Side-chain variation in a nanobody against a VTC domain-containing protein

The target was a VTC domain-containing protein from Methanomicrobia: MMKTSPTPLSSLPAELERFEKITLEELKNSDAQLLNRKERKFLMTRAQFSELLTGLSGSYRVLEIDHSRMSRYSTDYYDTDSFLTYLQHHNGKANRFKLRVRHYLSSGDSYLEIKEKRNTGNTMKRRIPVEGDTKLSEPAPEAFLSSAFPYDYRAFHPVLTTDYTRVTLVARDHPERITFDLDLSFQTDECEYSYPDVVVGEIKHNCPLRQSPAGALLHTLGIRSTSFSKYCTGISLTRTQVKHNRFKKNLLLLDKLSRGGTCIC

The starting binder was a nanobody: EVQLVESGGGLVQPGGSLTLSCAASGFTISLYDMAWYRQAPGKKRELVAGISKRGKTTYMDSVKGRFTISRDNAKNSVYLQMNSLRAEDTAVYYCATWDATLDLPGMVWGQGTLVTVSS

Predicted complex (target, then binder):
């Protein structure tokens, strides 16, 4: 079984050169101020992203790691043959889980992650570092899953890979972090969907969004917040046998913003 | 500058003991989970012991009862007490940290300290 080569990375947006850099060390030192913050997601075109960047360079710094303002991410999502965790999300279960291995390709780090949405509305995320070729049955993954994951991990296997390139902005004057995910693709053994013209934005903030320069500019550009899950979207696109009614609005928005995203199935 | 610096490694006989120390600078460990990893020549790096920011510990099966991880947030330091050492414990030991809520690349890793268990 052979996967196609990943789509080549887009060139660095010229607008990013106007931003003052922030190092990973500096960002981590400020991180404690961002606990219990709100998160808002946005879908936009590459053209809207460029326009947004033009307006933000005075208010934000851009994360730079090893002389790059763009970082490649690859995420392997795990689920059961029956898509247990996908269906829990689709059906609106209040307490639900996602299991994934995230690869930070620029640094070579990989993490096994459990994301839990609690029935109180809170989202809890736990992760441990792993090797890029880790198996869930290895001692550290097994110990972590046994303590933190309520399901039998042996029934879980990779069902979807998402790839994207991330740009991270940090606000100069208040606690806010913005990520933009470019070159988004969803892959299974049989299919790949690529969206080179779609950008997924996420603002993590603890002040009202109207006080955020990015929030204000998104409003001016007519870019509204949306609920968006890379996992649920990818499953909806690649697994025609599962129900996806709850995600139809986001699939339609994704299609509208796409100028012909490609499918190789 | 964010750093983790390990110390306390060395040569020890089977059945012996060592205490490894990890001093952090440039950040406060009280907000982070901490761990010791080891890597034997030709092997994958593996988690040995972890301690959460709230003090909950975990251990790989082969070291349970022999190793104890602890943290001293006031000294910004993490320790690994290693007792009843065996030849298979020979490895470079690394201190590391991660944050469960952070969606950023990069753990902080120490440079490592060599532990050799040999008669």
């Amino acid at each position: 079984m052979m996967k196609t080569s990943p789509t080549p990375l887009s060139s660095l947006p010229a607008e990013l050169e106007r931003f003052e850099k922030i190092t990973l060390e500096e960002l981590k030192n400020s991180d404690a101020q961002l606990l219990n913050r709100k998160e808002r997601k946005f879908l936009m075109t590459r053209a809207q992203f460029s326009e947004l960047l033009t307006g933000l360079s005075g208010s934000y710094r851009v994360l730079e790691i090893d002389h790059s303002r763009m970082s490649r991410y690859s995420t392997d999502y795990y689920d059961t043959d029956s898509f247990l965790t996908y269906l829990q999300h689709h059906n609106g279960k209040a307490n639900r889980f996602k299991l994934r291995v995230r690869h930070y390709l620029s640094s070579g780090d990989s993490y096994l992650e459990i994301k839990e949405k609690r029935n109180t509305g809170n989202t809890m995320k736990r992760r441990i570092p792993v090797e890029g070729d880790t198996k869930l049955s290895e001692p550290a993954p097994e110990a972590f899953l046994s303590s933190a994951f309520p399901y039998d991990y042996r029934a879980f296997h990779p069902v979807l890979t998402t790839d994207y390139t991330r740009v991270t902005l940090v606000a100069r004057d208040h606690p806010e972090r913005i990520t933009f995910d470019l070159d988004l693709s969803f892959q299974t053994d049989e299919c790949e969907y690529s969206y080179p013209d779609v950008v997924v934005g996420e603002i993590k903030h603890n002040c009202p969004l109207r006080q955020s320069p990015a929030g204000a500019l998104l409003h001016t550009l007519g870019i509204r917040s949306t609920s968006f899950s890379k996992y649920c979207t990818g499953i909806s696109l690649t697994r025609t046998q599962v129900k996806h009614n709850r995600f139809k609005k986001n699939l339609l928005l994704l299609d509208k913003l796409s100028r012909g995203g490609t499918c190789i199935c | 500058e964010v750093q983790l610096v390990e110390s306390g490694g060395g040569l020890v006989q089977p059945g012996g003991s060592l205490t490894l120390s990890c001093a952090a600078s440039g950040f406060t460990i009280s907000l982070y989970d901490m761990a010791w990893y080891r890597q034997a020549p030709g092997k994958k790096r593996e988690l040995v012991a972890g301690i959460s920011k709230r003090g909950k510990t975990t251990y790989m099966d082969s070291v349970k009862g022999r190793f104890t991880i602890s943290r001293d947030n006031a000294k910004n330091s993490v320790y690994l007490q290693m007792n009843s050492l065996r030849a298979e414990d020979t490895a470079v030991y690394y201190c590391a940290t991660w944050d469960a809520t952070l969606d950023l690349p990069g753990m902080v890793w120490g440079q490592g300290t060599l532990v050799t268990v040999s008669s």

The site comprised strands rich in basic residues, flanked by helices. The binder's third complementarity-determining region (CDR3) lay against the target strand carrying Arg127. Binder Asp103 formed salt bridges with target Arg102 and Lys204, while binder Leu104 rested on target Leu24 and Leu27. Residues are numbered sequentially along each chain, without antibody conventions. All structures and binding effects described here were computed, and none was measured experimentally.

1. The p.Ala100Gly mutant was predicted to bind less strongly than the starting design, which remained the running best. In CDR3, Ala100 had only grazed target Lys125, Arg126 and Arg127, and the mutant could not be placed reliably. Such light contacts explained little, although glycine may have loosened the loop in this setting.

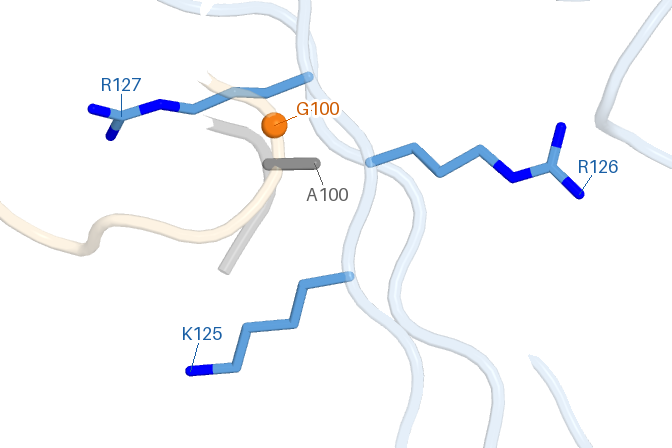
The p.Ala100Gly mutation, with the old side chain gray, the new one orange, and target Lys125, Arg126 and Arg127 blue. Each close-up shows one of several predicted models, with close polar atoms joined by dashes; some don't hold up in repeat predictions, and the text doesn't count them.

2. In the model, p.Trp98Asn + p.Ala100Gly made the nanobody bind better, and both mutations were carried forward. In CDR3, Trp98 had covered target Tyr111, Ile128 and Pro129, whereas Asn98 lay against target Arg127 and hydrogen-bonded to it. Binder Thr58 gained a hydrogen bond to target Ser147, and binder Lys44 lost its salt bridges. Because the glycine alone had been unfavorable, the gain pointed to the asparagine.

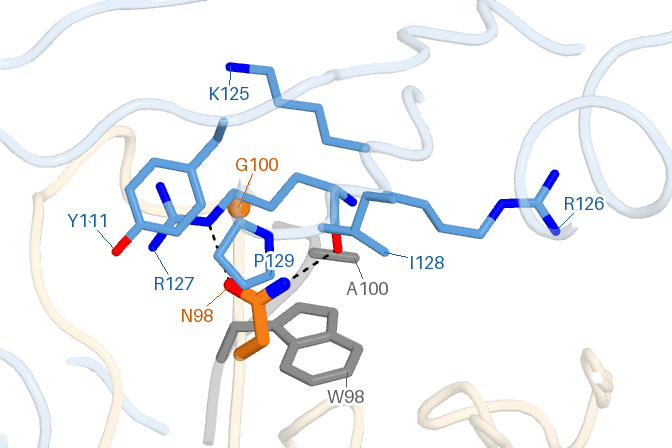
The p.Trp98Asn + p.Ala100Gly mutations beside target Tyr111 and Lys125 through Pro129.

3. Taken together, p.Thr58Asp + p.Leu104Ile appeared to disfavor predicted binding strongly. No dependable pose emerged. Thr58, in CDR2, had bonded to target Ser147, and Leu104, in CDR3, had fitted against target Leu24, Leu27 and Lys28. Either the new charge or isoleucine's branching near the backbone could have been responsible.

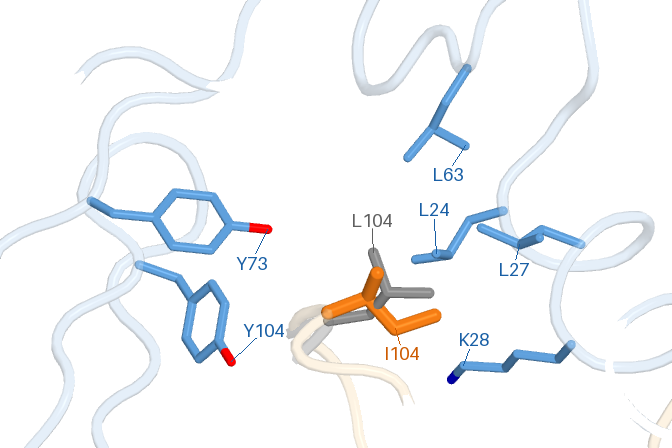
The p.Leu104Ile mutation among target Leu24, Leu27, Lys28 and Tyr104.

4. The p.Asn98Phe + p.Thr101Ser mutant was predicted to bind far less strongly than the running best, and its position was uncertain. Phenylalanine could offer no side-chain hydrogen bond to target Arg127, while binder Thr101 had scarcely met the target. This cast suspicion on position 98, although the two CDR3 mutations were not separated.

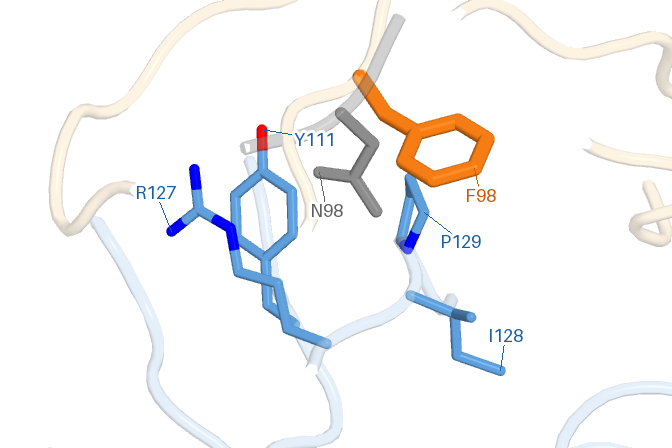
The p.Asn98Phe mutation near target Tyr111, Arg127, Ile128 and Pro129.

5. As modelled, p.Thr58Glu + p.Pro105Leu made the nanobody bind far worse, leaving no reliable pose. The pair removed both the threonine that bonded to target Ser147 and the CDR3 proline seated on target Ile65, Tyr104 and Asp109. This mutant alone could not apportion the loss.

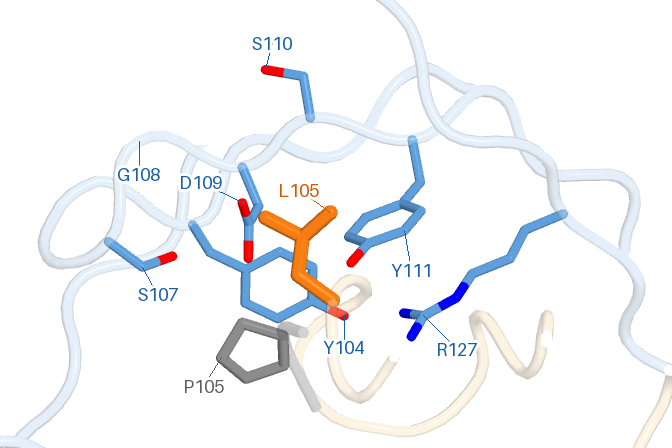
The p.Pro105Leu mutation, laid onto the earlier pose, near target Tyr104, Asp109 and Tyr111.

6. In combination, p.Lys53Leu + p.Thr58Gly appeared to favor predicted binding, and both entered the running best. In CDR2, Lys53 had merely brushed target Leu35, whereas Leu53 settled against target Met124. Gly58 gave up the hydrogen bond to target Ser147, but binder Asp33 gained contact with target Arg126, and binder Lys44 paired with target Glu131. The hydrophobic match of leucine and methionine plausibly helped, though neither mutation was tested singly.

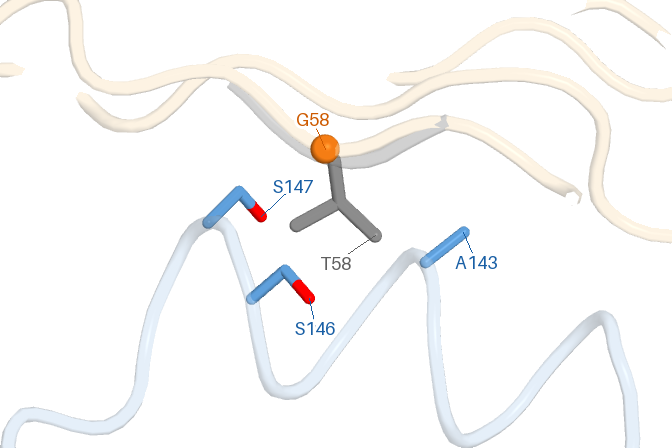
The p.Thr58Gly mutation near target Ala143, Ser146 and Ser147, with the old binder laid onto the new pose.

7. The p.Gly58Tyr mutant was predicted to bind more strongly than the running best and replaced it. Glycine had hardly reached the adjacent target helix, but tyrosine lay across its Ala143, Phe144 and Ser147. Binder Met60 also met target Ala140, while binder Leu47 lost some packing. A broad aromatic ring probably suited this largely nonpolar surface.

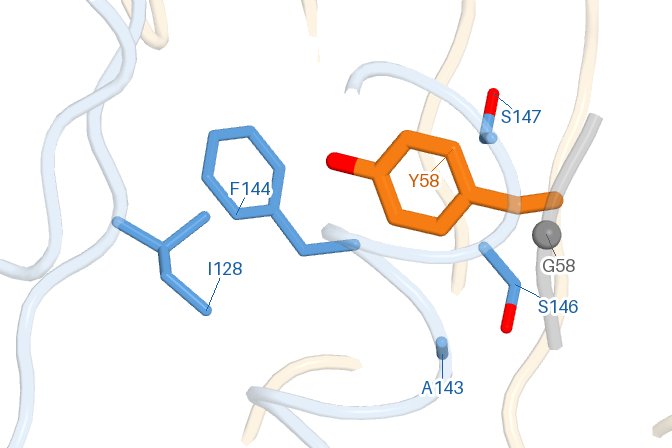
The p.Gly58Tyr mutation beside target Ala143, Phe144 and Ser147.

8. By prediction, p.Asp99Gly + p.Pro105Leu left the nanobody binding about as well as before, and neither mutation was retained. In CDR3, position 99 lost its backbone hydrogen bond to target Arg127. Leu105 left the proline's seat on target Ile65, Tyr104 and Asp109 and lay against target Leu24 and Leu27. New hydrophobic packing may have offset the losses. Leucine at 105 was thus tolerable in at least one setting.

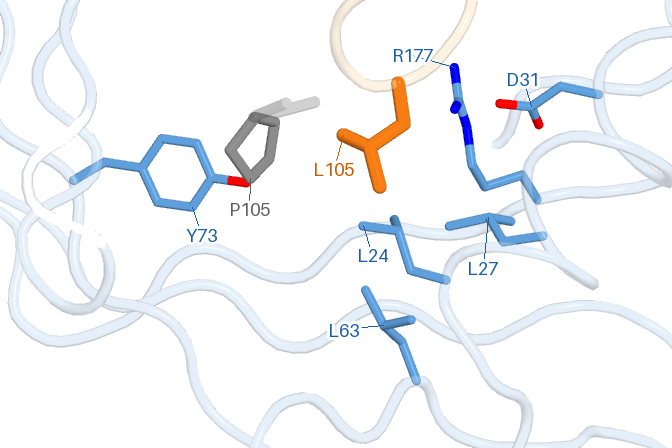
The p.Pro105Leu mutation near target Leu24, Leu27 and Asp31, with the old binder laid onto the new pose.

9. Jointly, p.Gly26Asp + p.Gly106Asp appeared to disfavor modelled binding strongly. The backbone of Gly106, in CDR3, had bonded to target Lys28, Asp109, Tyr111 and Arg127. The mutant adopted a different pose, in which Asp106 paired with target Arg37. The original niche probably had little room for a side chain, especially an acid near target Asp109. Position 26, in CDR1, made little contact before or after, but its role could not be excluded.

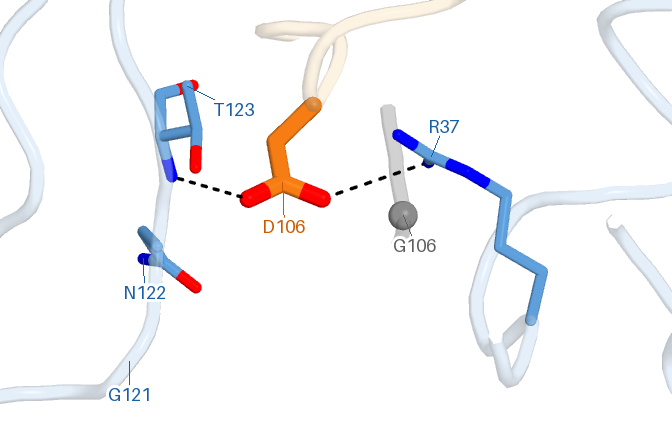
The p.Gly106Asp mutation near target Arg37, Asn122 and Thr123, with the old binder laid onto the new pose.

10. The p.Tyr58Glu mutant was predicted to bind far less strongly than the running best. Glutamate exchanged the ring's packing on the target helix for a salt bridge with target Arg126. Binder Asp33 lost its packing on that arginine, and binder Leu53 left target Met124. The ion pair apparently could not repay these losses, which suggested that acids at 58 had also burdened mutants 3 and 5.

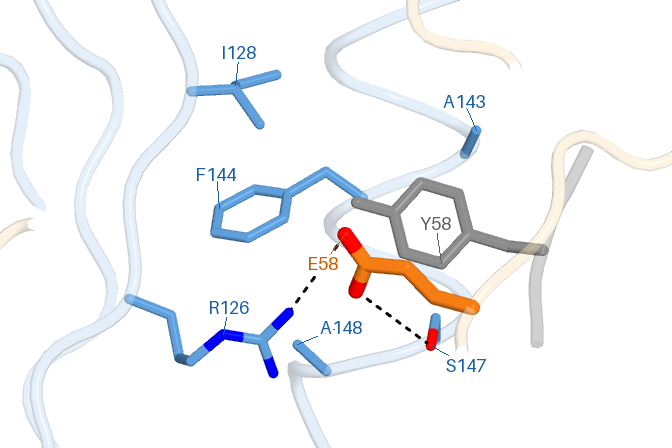
The p.Tyr58Glu mutation with target Arg126, Ala143, Phe144 and Ser147.

11. In the model, p.Val108Ala made little difference to binding, and valine was kept. This CDR3 residue had only skimmed target Lys28, and alanine made no persistent contact. There was presumably little to lose by shortening it.

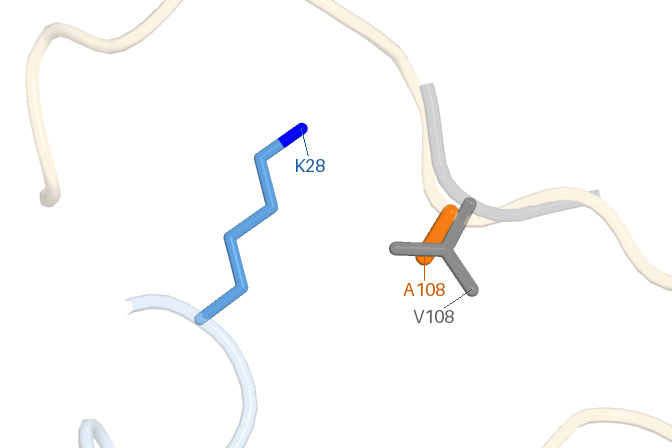
The p.Val108Ala mutation near target Lys28.

12. Taken on its own, p.Asn98Trp appeared to disfavor predicted binding. Tryptophan preserved the backbone pairing with target Arg127 but leaned on target Ile128 and Phe144 instead of the arginine. Binder Tyr58 lost contact with that phenylalanine, as did binder Leu53 with target Met124. The bulky ring may have displaced useful neighbors, in keeping with the preference for asparagine in mutant 2.

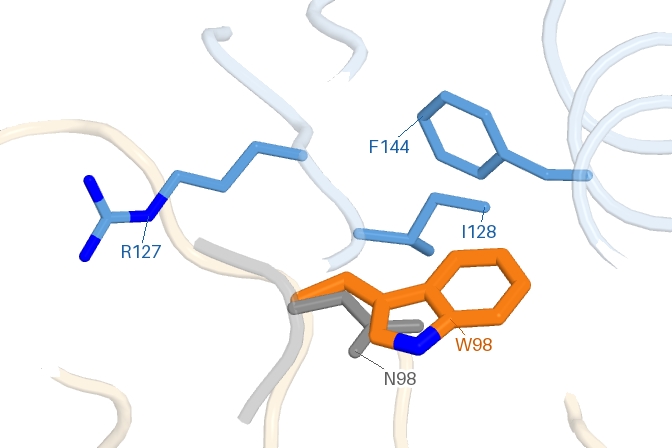
The p.Asn98Trp mutation beside target Arg127, Ile128 and Phe144.

13. The p.Leu31Ser + p.Pro105Ala mutant was expected to bind less strongly than the running best. In CDR1, serine surrendered leucine's contact with target Leu35. Ala105 still touched target Tyr104 and Asp109, but lost target Leu24 and Ile65 and the backbone bond to target Lys28. Both mutations removed nonpolar surface, so either could have mattered.

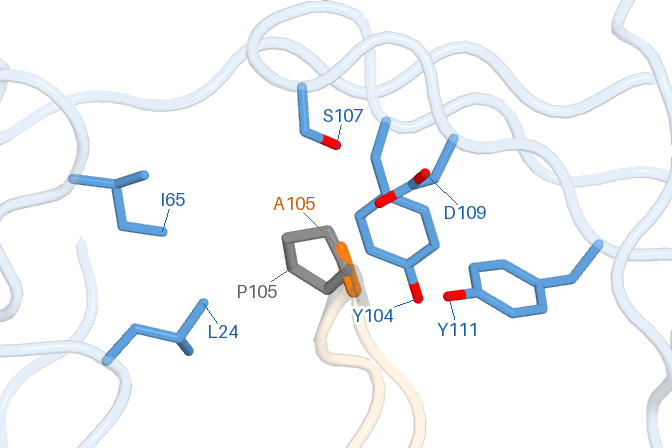
The p.Pro105Ala mutation among target Leu24, Ile65, Tyr104 and Asp109.

14. As computed, p.Pro105Tyr made the nanobody bind worse. Tyrosine retained the proline's partners and added target Ser107, so the contacts did not explain the decline. Proline's compact ring may simply have fitted better than a large aromatic one.

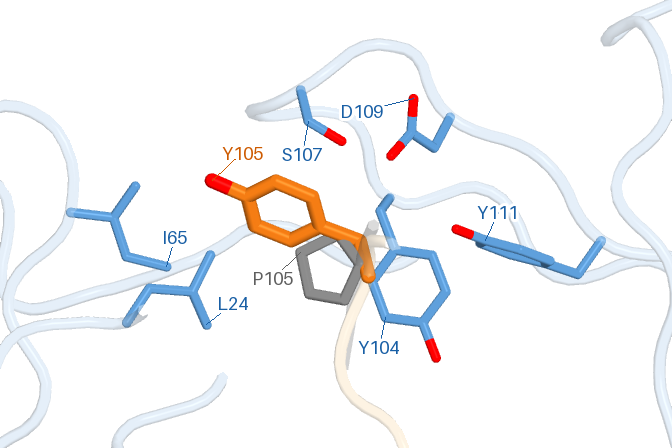
The p.Pro105Tyr mutation among target Leu24, Ile65, Tyr104, Ser107 and Asp109.

15. Taken together, p.Tyr58Ala + p.Asp99Gly appeared to disfavor predicted binding strongly. Neither new residue held a lasting contact, so the tyrosine's packing on the target helix and the aspartate's backbone bond to target Arg127 both disappeared. Mutants 7 and 8 suggested that the missing ring mattered more, although the glycine may have contributed.

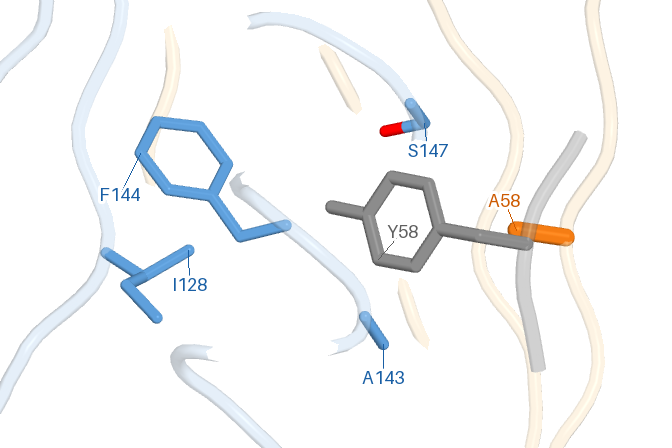
The p.Tyr58Ala mutation beside target Ile128, Ala143, Phe144 and Ser147.

16. The p.Asp33Gly + p.Leu102Tyr mutant was predicted to bind far less strongly than the running best. In CDR3, Tyr102 kept leucine's contacts with target Asp31 and Arg177 and added target Leu34. In CDR1, glycine abolished the salt bridge to target Arg126, and elsewhere binder Leu53 lost target Met124. The missing ion pair seemed the likelier cause, but it was not isolated.

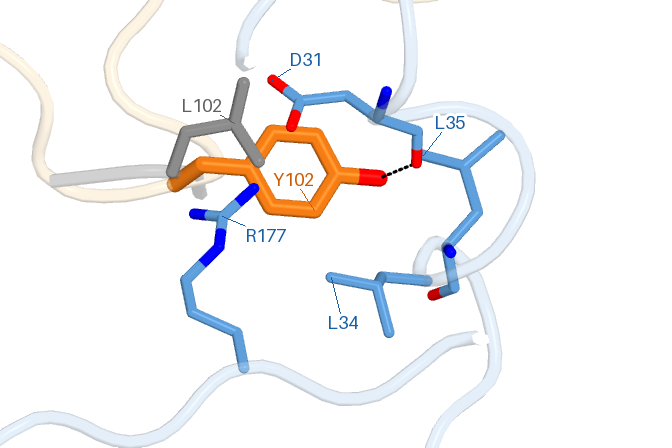
The p.Leu102Tyr mutation near target Asp31, Leu34, Leu35 and Arg177.

The best design overall was mutant 7, which carried p.Lys53Leu + p.Thr58Tyr + p.Trp98Asn + p.Ala100Gly relative to the start and was predicted to bind far better, with a confidently modelled interface: EVQLVESGGGLVQPGGSLTLSCAASGFTISLYDMAWYRQAPGKKRELVAGISLRGKTYYMDSVKGRFTISRDNAKNSVYLQMNSLRAEDTAVYYCATNDGTLDLPGMVWGQGTLVTVSS

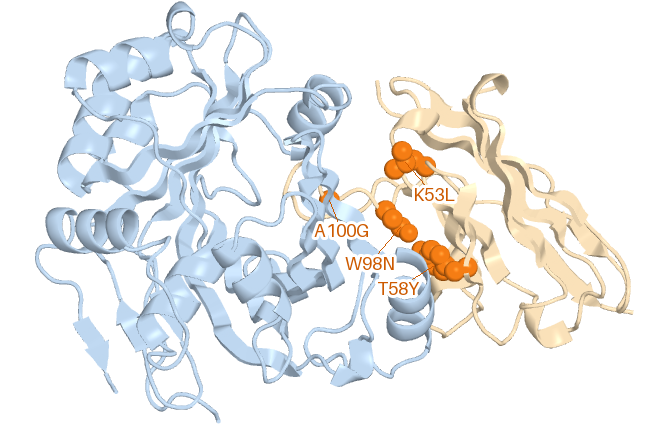
The final complex, with the target pale blue, the binder pale orange, and side chains that differ from the start as orange spheres.

The predictions favored a binder that ran CDR3 closely along the target's Arg127 strand and covered the neighboring helix with CDR2. The clearest preferences were for small, polar Asn98 and aromatic Tyr58, with Pro105 preferred to tyrosine. Paired mutations gave more tentative support to hydrophobic Leu53 and Leu104, to Gly106 with its lack of a side chain, and to acidic Asp33 opposite target Arg126. Binder Asp103 occupied the target's basic cluster but was never varied, and binder Gly100 showed no benefit of its own. The changes to avoid were an acid or loss of the ring at binder position 58, bulky aromatics at 98 or 105, and probably an acid at 106.